A tryptophan on a loop was the only aromatic residue in an otherwise largely helical, arginine-rich site on the target, a DUF3263 domain-containing protein from Actinomycetes. The binder was an antibody Fv. All structures and outcomes here were computed, and none was measured.

Target sequence: MEHIPAPRDGDEPAPPAAAEPALSEREQQILAFEQKWWKHAGAKEQAIRDTFELSSTRYYQLLNALLDNPAALAHDPVLVGRLRRLRSTRARTRRR

Starting Fv: VH: EVQLEQSGAELMKPGASVKISCKATGYTYPDSFSEWIKQRPGHSLEWIGEINLENGDTYYNEKVKGKVTFTADASSNTAYMQLSSLTSEDSAVYYCARLEGTDYYWGQGTTLTVSS VL: DIELTQSPATLSVTPGDSVSLSCRASQSISIELHWYQQKSHESPRLLIKYARILESGIPSRFSGSGSGTDFTLSINSVETEDFGVYFCQQTREPPFTFGGGTKLDIK

Computed backbone of the complex, before any changes:
């Protein structure tokens, strides 16, 4: 349950018909978190727990789903594009 | 900011192998890519493939499968592309490029000439 | 492989003209289309990333638009330094193919 109420209606304009569904606040926070650089994986994993109160497994499940969301690509195309390339490369070569 | 310096021009005979290097200077990220692009005279750019510099994972354009091999040396911050069994079709300028964070950087190009 | 078709192949203009260059993809690539400029004997130079984001240091007379399969690079009031060859590239799926290029010549 979110602490902050849903956005008020009042004035539009409505978003364009081709516009992506809006990202949730948590989804935006995950993208913002992915902008950070980590010297080693242990530091990132601890920061995930501290920031989101999520296990690493759950966090990466959410991130993976987010990378497939068209709204994420539209929101931050450079970051999401990079993360999708990293994921795609790992999937293509993992069996070797 | 990252700068990419490629090894110098190469003149090779058919059937030989050559290794082109691409050294990065400046700040680099732990999870970056090195990419390679071919350009024959009067032709467009051809994407050859990439290597993930964090873990060594590679992807090659199917057209060059068996022709090229990518490697990298983290200690010298250098990526390599080896071309084997050279033919005149391999004569081109070869560029390295790097995705560092959210920015792309290009090397100056390495001219390869293969002649009998 | 995703094919990119650029048109026109050559465009002759006078400095001060405004121009548009077309790139059409053989299937949807969303906004994962990038524009490069290449001058004679130089490396390609990134101008526009993700269809519309201007790369740092690139003059604001350059702009990009489009999504899906149809993309446009626009140059408002062409300057003499803009002559060269322009390539589009897709990064939706490998191989990350380039278009054949549009040569921008002085008239």
């Amino acid at each position: 349950m979110e602490h902050i109420p849903a956005p008020r209606d009042g004035d539009e304009p409505a978003p364009p018909a081709a516009a992506e569904p809006a990202l949730s606040e948590r989804e935006q926070q995950i993208l913002a978190f992915e902008q950070k650089w980590w010297k080693h994986a242990g530091a990132k994993e601890q920061a995930i727990r501290d920031t989101f109160e999520l296990s690493s497994t759950r966090y990466y499940q959410l991130l993976n789903a987010l990378l497939d969301n068209p709204a994420a690509l539209a929101h931050d195309p450079v970051l999401v594009g990079r993360l999708r390339r990293l994921r795609s490369t790992r999937a293509r070569t993992r069996r070797r | 900011e990252v700068q990419l310096e490629q090894s110098g021009a190469e003149l090779m005979k058919p059937g030989a192998s050559v290794k082109i290097s691409c050294k990065a200077t400046g700040y680099t990220y732990p999870d970056s890519f090195s990419e390679w692009i071919k350009q024959r005279p009067g032709h467009s750019l051809e994407w050859i493939g990439e290597i993930n510099l964090e873990n060594g994972d590679t992807y090659y354009n199917e057209k060059v499968k068996g022709k090229v091999t990518f490697t990298a040396d983290a200690s010298s911050n250098t990526a390599y592309m080896q071309l084997s069994s050279l033919t005149s079709e391999d004569s081109a300028v070869y560029y390295c490029a790097r995705l560092e964070g959210t920015d792309y950087y290009w090397g100056q190009g390495t001219t390869l000439t293969v002649s009998s | 492989d995703i094919e990119l078709t650029q048109s026109p192949a050559t465009l002759s203009v006078t400095p001060g003209d405004s121009v548009s260059l077309s790139c059409r993809a053989s299937q949807s690539i969303s906004i994962e289309l990038h524009w490069y400029q290449q001058k004679s004997h130089e490396s390609p130079r990134l101008l526009i990333k993700y269809a519309r984001i201007l790369e740092s240091g690139i003059p604001s007379r350059f702009s990009g638009s489009g999504s899906g399969t149809d993309f446009t690079l626009s140059i408002n009031s062409v300057e003499t330094e803009d002559f060269g060859v322009y390539f589009c590239q897709q990064t939706r799926e490998p191989p990350f193919t380039f278009g054949g290029g549009t040569k921008l010549d002085i008239k």

H: and L: mark heavy- and light-chain residues, numbered sequentially along each chain; unprefixed residues are the target's. Each trial was made on the reference, the best design so far.

## Trial 1

H:Phe33Leu, in CDR-H1, ranked higher and became the reference. The starting design had no reliable pose, whereas the leucine settled against Arg85 and Leu86. A smaller, more flexible hydrophobe may have fitted this helix more easily.

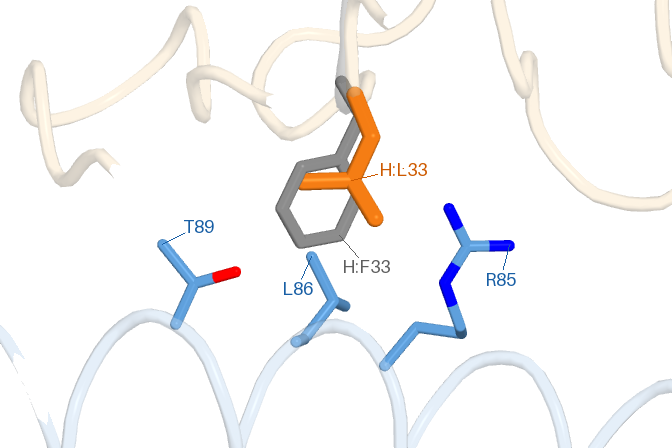
H:Phe33Leu near Arg85, Leu86 and Thr89, with the old side chain gray, the new one orange and target residues blue. Only one of the repeated predictions is pictured each time, with dashes for its possible hydrogen bonds; only those that persist from model to model count as bonds in the text.

## Trial 2

L:Glu32Asp was predicted to be harmful. The CDR-L1 glutamate had rested on Leu73 and formed a salt bridge with Arg84, and the variant could not be placed confidently. Aspartate kept the charge but probably lacked the reach.

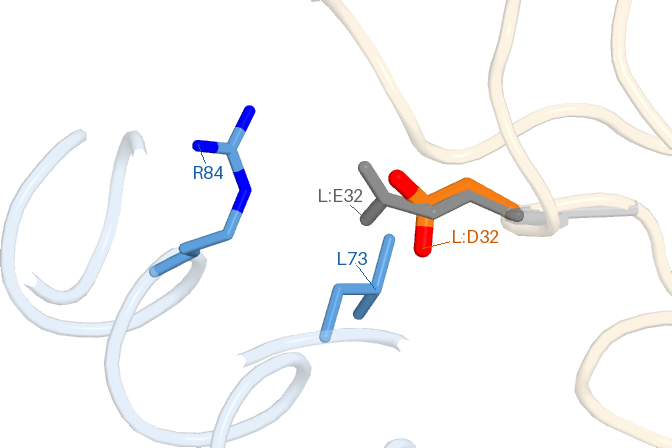
L:Glu32Asp, laid onto the earlier pose, with Leu73 and Arg84.

## Trial 3

L:Pro94Ala was predicted to be harmless, without improving on the reference. The CDR-L3 proline had grazed Ser88 and Arg92. Alanine packed against Arg92, and framework L:Lys49 reached Val78, but these gains left the ranking about level.

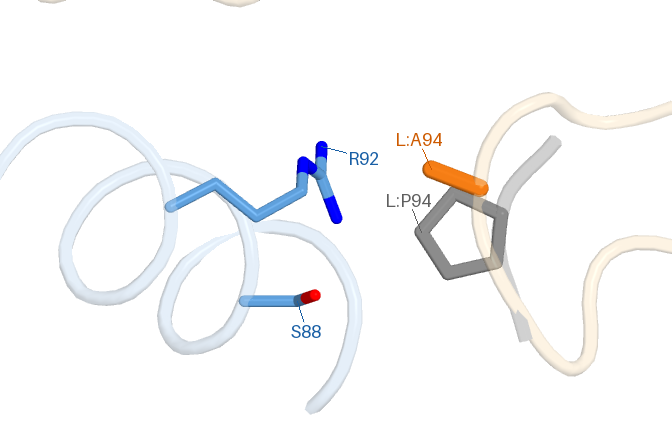
L:Pro94Ala beside Ser88 and Arg92.

## Trial 4

L:Arg92Pro ranked lower. It removed a CDR-L3 positive charge lying close to Arg84, yet the pose became uncertain. Any relief from repulsion may have been outweighed by proline's constraint on the backbone.

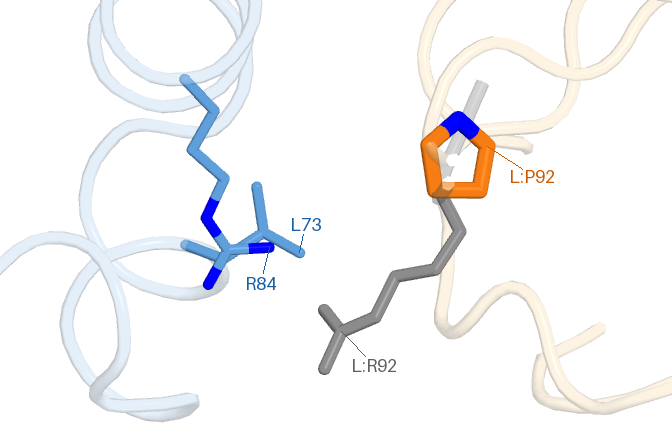
L:Arg92Pro with Leu73 and Arg84.

## Trial 5

With H:Gly101Arg, predicted affinity increased, and the replacement was kept. The CDR-H3 glycine had only brushed Arg82. Arginine stretched out to lie against Trp37 and hydrogen-bond to the Gln35 backbone. Its long stem and charged tip suit an aromatic ring and a carbonyl, which apparently compensated for approaching the positive Arg82 and losing the packing of H:Asp57 on Thr89.

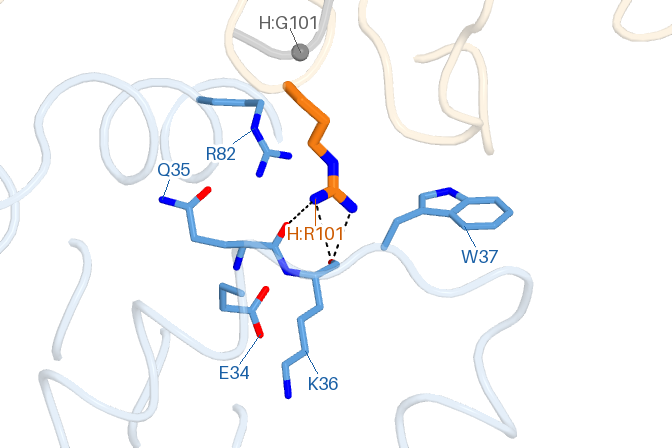
H:Gly101Arg among Glu34, Gln35, Lys36, Trp37 and Arg82.

## Trial 6

H:Tyr29Phe left the ranking essentially unchanged and was not adopted. The CDR-H1 tyrosine had leaned on Trp37, while phenylalanine made no lasting target contact. That packing therefore seemed to contribute little here.

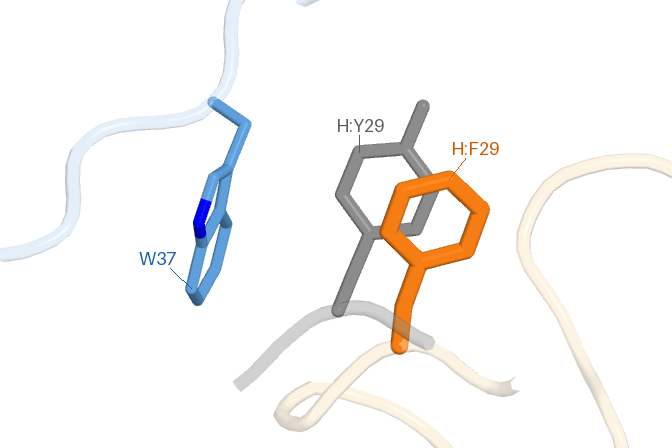
H:Tyr29Phe near Trp37.

## Trial 7

Predicted affinity decreased with H:Tyr59His + L:Arg92Ile. In CDR-H2, histidine preserved the tyrosine's packing on the target's Arg92 and added a hydrogen bond to it. Isoleucine removed the like charge near Arg84 but scarcely touched that residue. These changes looked favorable and did not explain the loss; the pose also shifted, and neither replacement could be blamed separately.

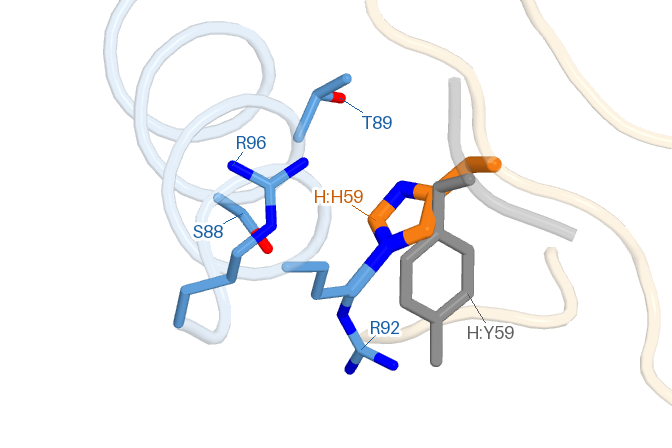
H:Tyr59His with Ser88, Thr89, Arg92 and Arg96.

## Trial 8

H:Tyr27Phe + H:Tyr29Phe + H:Thr102Ala ranked about level, so the reference stood. H:27 lost its faint contact with Trp37, and H:29 loosened to a light touch on that ring. In CDR-H3, alanine skimmed Val78 as threonine had. The hydroxyl groups removed appeared collectively dispensable.

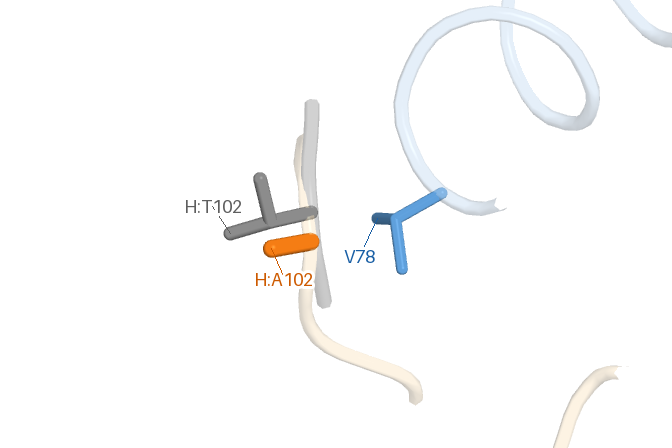
H:Thr102Ala beside Val78.

## Trial 9

H:Leu99Asp ranked lower. The CDR-H3 leucine had packed against Arg82 and Arg85. Aspartate formed salt bridges with them instead, and H:Asp31 gained a backbone hydrogen bond to Arg82. Arginine has a nonpolar stem as well as a charge, and covering those stems was perhaps worth more than ion pairs that required stripping water from a carboxylate.

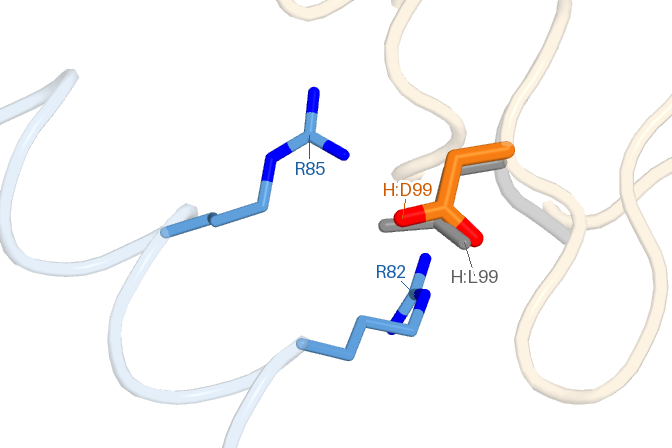
H:Leu99Asp with Arg82 and Arg85.

## Trial 10

L:Tyr50Glu was predicted to be very harmful. The CDR-L2 ring had covered Pro77, Val78 and Gly81, and no dependable pose remained without it. This nonpolar patch, where glycine leaves room for a flat ring, probably offered a carboxylate little.

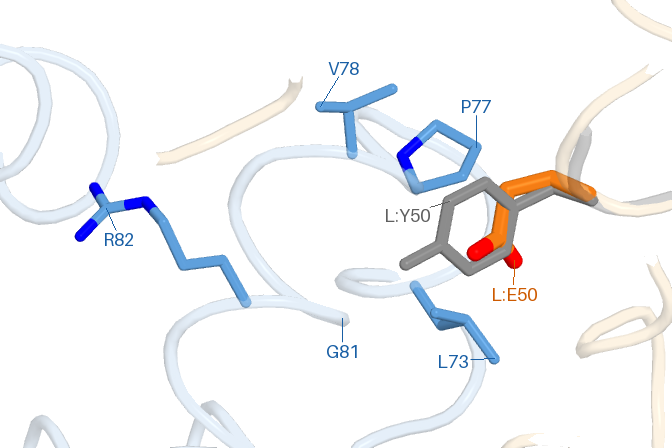
L:Tyr50Glu, laid onto the earlier pose, with Leu73, Pro77, Val78, Gly81 and Arg82.

## Trial 11

H:Tyr29Phe + H:Asn52Leu + H:Glu100Asp was predicted to be helpful, and all three were carried forward. In CDR-H2, asparagine had barely reached Leu86 and Thr89, whereas leucine packed on Arg90. Nearby, H:Glu54 gained a salt bridge with Arg90 and H:Leu33 met Thr89. H:Phe29 retained the Trp37 contact this time, and neither acid at H:100 engaged the target steadily. The new contacts clustered around H:52, but its contribution was not isolated.

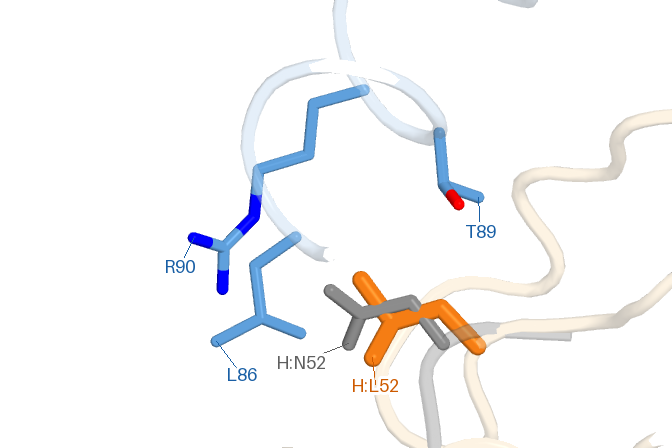
H:Asn52Leu with Leu86, Thr89 and Arg90.

## Trial 12

H:Thr102Gly ranked higher and entered the reference. Threonine had no steady target contact in this background, and glycine only grazed Val78, too little to explain the gain. Extra backbone freedom next to H:Arg101 was one possibility.

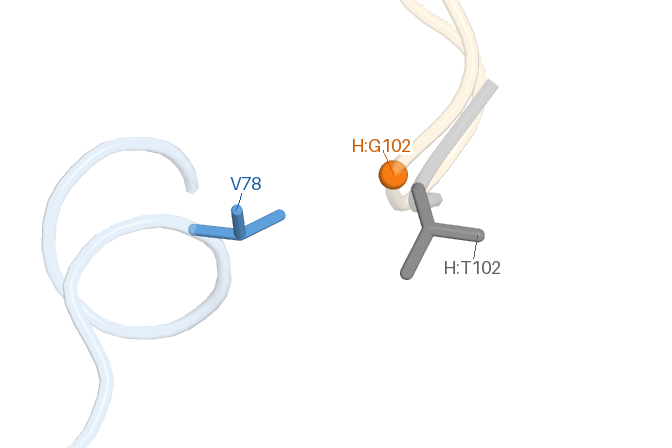
H:Thr102Gly near Val78.

## Trial 13

Predicted affinity decreased sharply with L:Glu32Tyr. Glutamate had again been packing on Leu73 and pairing with Arg84, and the variant had no trustworthy pose. Together with the aspartate result, this suggested that the position needed both length and negative charge, or simply tolerated little change in shape.

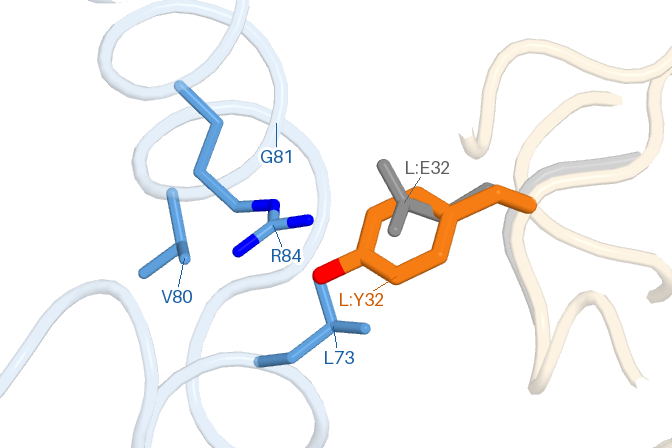
L:Glu32Tyr, laid onto the earlier pose, with Leu73, Val80, Gly81 and Arg84.

## Trial 14

L:Ile53Pro ranked far lower. Isoleucine had touched Pro77 and Val78 only lightly, and proline made no persistent contact. So small a loss hardly accounted for the outcome; proline may have distorted CDR-L2, which also carried L:Tyr50.

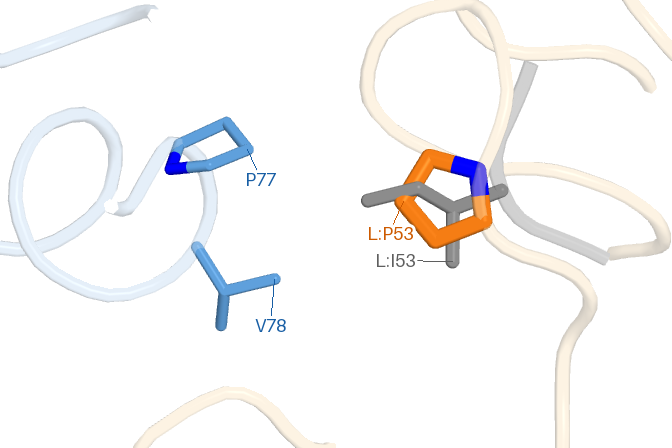
L:Ile53Pro near Pro77 and Val78.

## Trial 15

H:Leu52Ile + L:Ser30Leu increased predicted affinity and became the reference. Isoleucine kept the leucine's contact with Arg90 and extended it to Leu86 and Thr89. In CDR-L1, leucine covered Pro70 and Leu73, where serine had just brushed Leu73. Meanwhile H:Leu33 let go of Leu86 and Thr89, and H:Leu99 of Arg85. Better nonpolar coverage plausibly outweighed those losses, though the credit could not be divided.

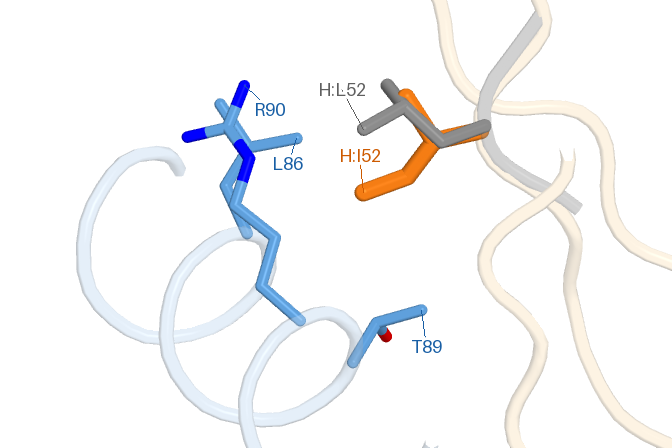
H:Leu52Ile with Leu86, Thr89 and Arg90.

## Trial 16

H:Ile52Phe + H:Thr58Gln + L:Arg52Trp was predicted to be strongly harmful. Phenylalanine held Leu86 and Thr89 but lost Arg90, as did the H:Glu54 salt bridge. Glutamine kept the backbone hydrogen bond to Thr93 but not threonine's bond to Arg96. L:52 had no steady target contact before or after. H:Asp31 also left Leu86 and H:Leu33 left Arg85, while L:Ile53 gained packing on Pro77. Bulkier CDR-H2 side chains may have unsettled the fit, but no replacement was tested alone.

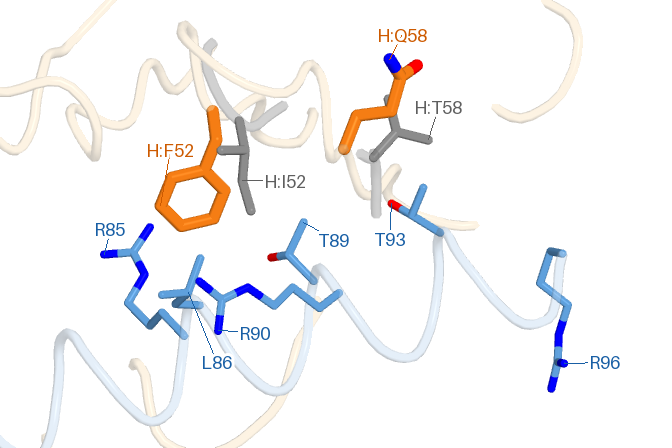
H:Ile52Phe + H:Thr58Gln with Arg85, Leu86, Thr89, Arg90, Thr93 and Arg96.

## Trial 17

H:Glu50Tyr + L:Phe96Arg ranked lower. Tyrosine merely packed on Thr89, giving up the CDR-H2 glutamate's hydrogen bond to it and salt bridge with Arg85. The new CDR-L3 arginine packed on Arg85 as phenylalanine had and hydrogen-bonded to its backbone, but brought a like charge close. H:Leu33 moved from Arg85 to Leu86, H:Leu99 regained Arg85, and L:Glu32 recovered its lapsed Arg84 salt bridge, while H:Ile52 and H:Asp57 lost Arg90. Together, the replacements probably made the surroundings of Arg85 too positive.

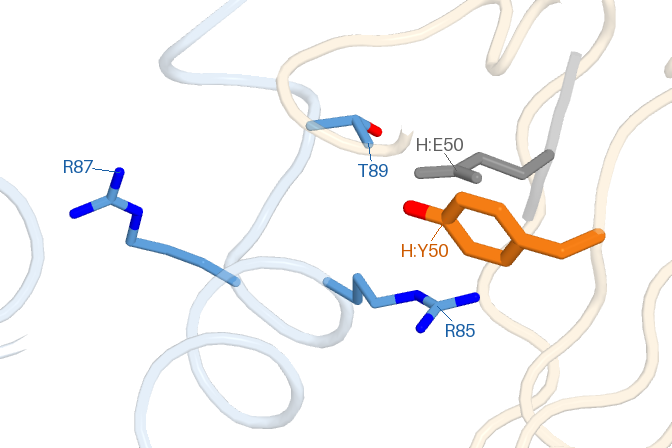
H:Glu50Tyr with Arg85, Arg87 and Thr89.

## What the target favored

The best design came from trial 15 and ranked far above the start, with a confidently predicted interface. It carried H:Tyr29Phe + H:Phe33Leu + H:Asn52Ile + H:Glu100Asp + H:Gly101Arg + H:Thr102Gly + L:Ser30Leu.

Final Fv: VH: EVQLEQSGAELMKPGASVKISCKATGYTFPDSLSEWIKQRPGHSLEWIGEIILENGDTYYNEKVKGKVTFTADASSNTAYMQLSSLTSEDSAVYYCARLDRGDYYWGQGTTLTVSS VL: DIELTQSPATLSVTPGDSVSLSCRASQSILIELHWYQQKSHESPRLLIKYARILESGIPSRFSGSGSGTDFTLSINSVETEDFGVYFCQQTREPPFTFGGGTKLDIK

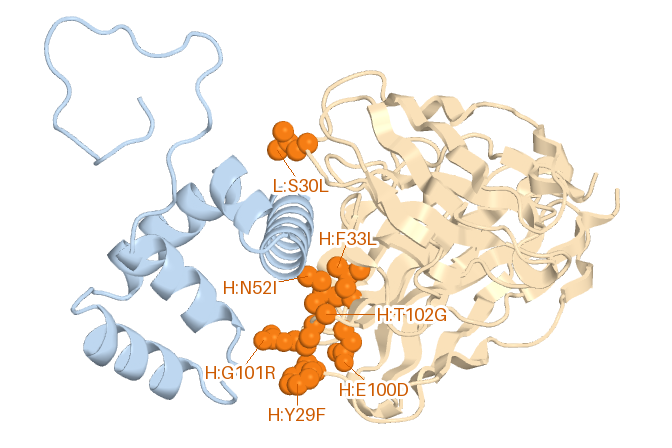
The final complex, with the target pale blue, the binder pale orange and side chains differing from the start as orange spheres.

The predictions favored acids facing the target's arginines: H:Asp31 at Arg82, H:Glu35 and H:Glu50 at Arg85, H:Glu54 at Arg90, H:Glu62 at Arg92 and H:Asp57 at Arg94. Of these, only H:Glu50 was varied, and never alone. Between the charges, they favored medium-sized aliphatic side chains at H:33, H:52 and H:99, covering the arginine stems, Leu86 and Thr89. H:Thr58 supplied hydrogen bonds to Thr93 and Arg96, and a long arginine at H:101, followed by glycine, suited Trp37 and the Gln35 backbone.

On the light chain, the preference was for tyrosine at L:50 over Pro77, Val78 and Gly81, glutamate at L:32 beside Leu73 and Arg84, and probably leucine at L:30 against Pro70 and Leu73.

The predictions argued against acids in place of the packing residues at H:99 and L:50, prolines at L:53 and L:92, and aspartate or tyrosine at L:32. More tentatively, since these came from combined replacements, they disfavored extra bulk in CDR-H2 and added positive charge around Arg85.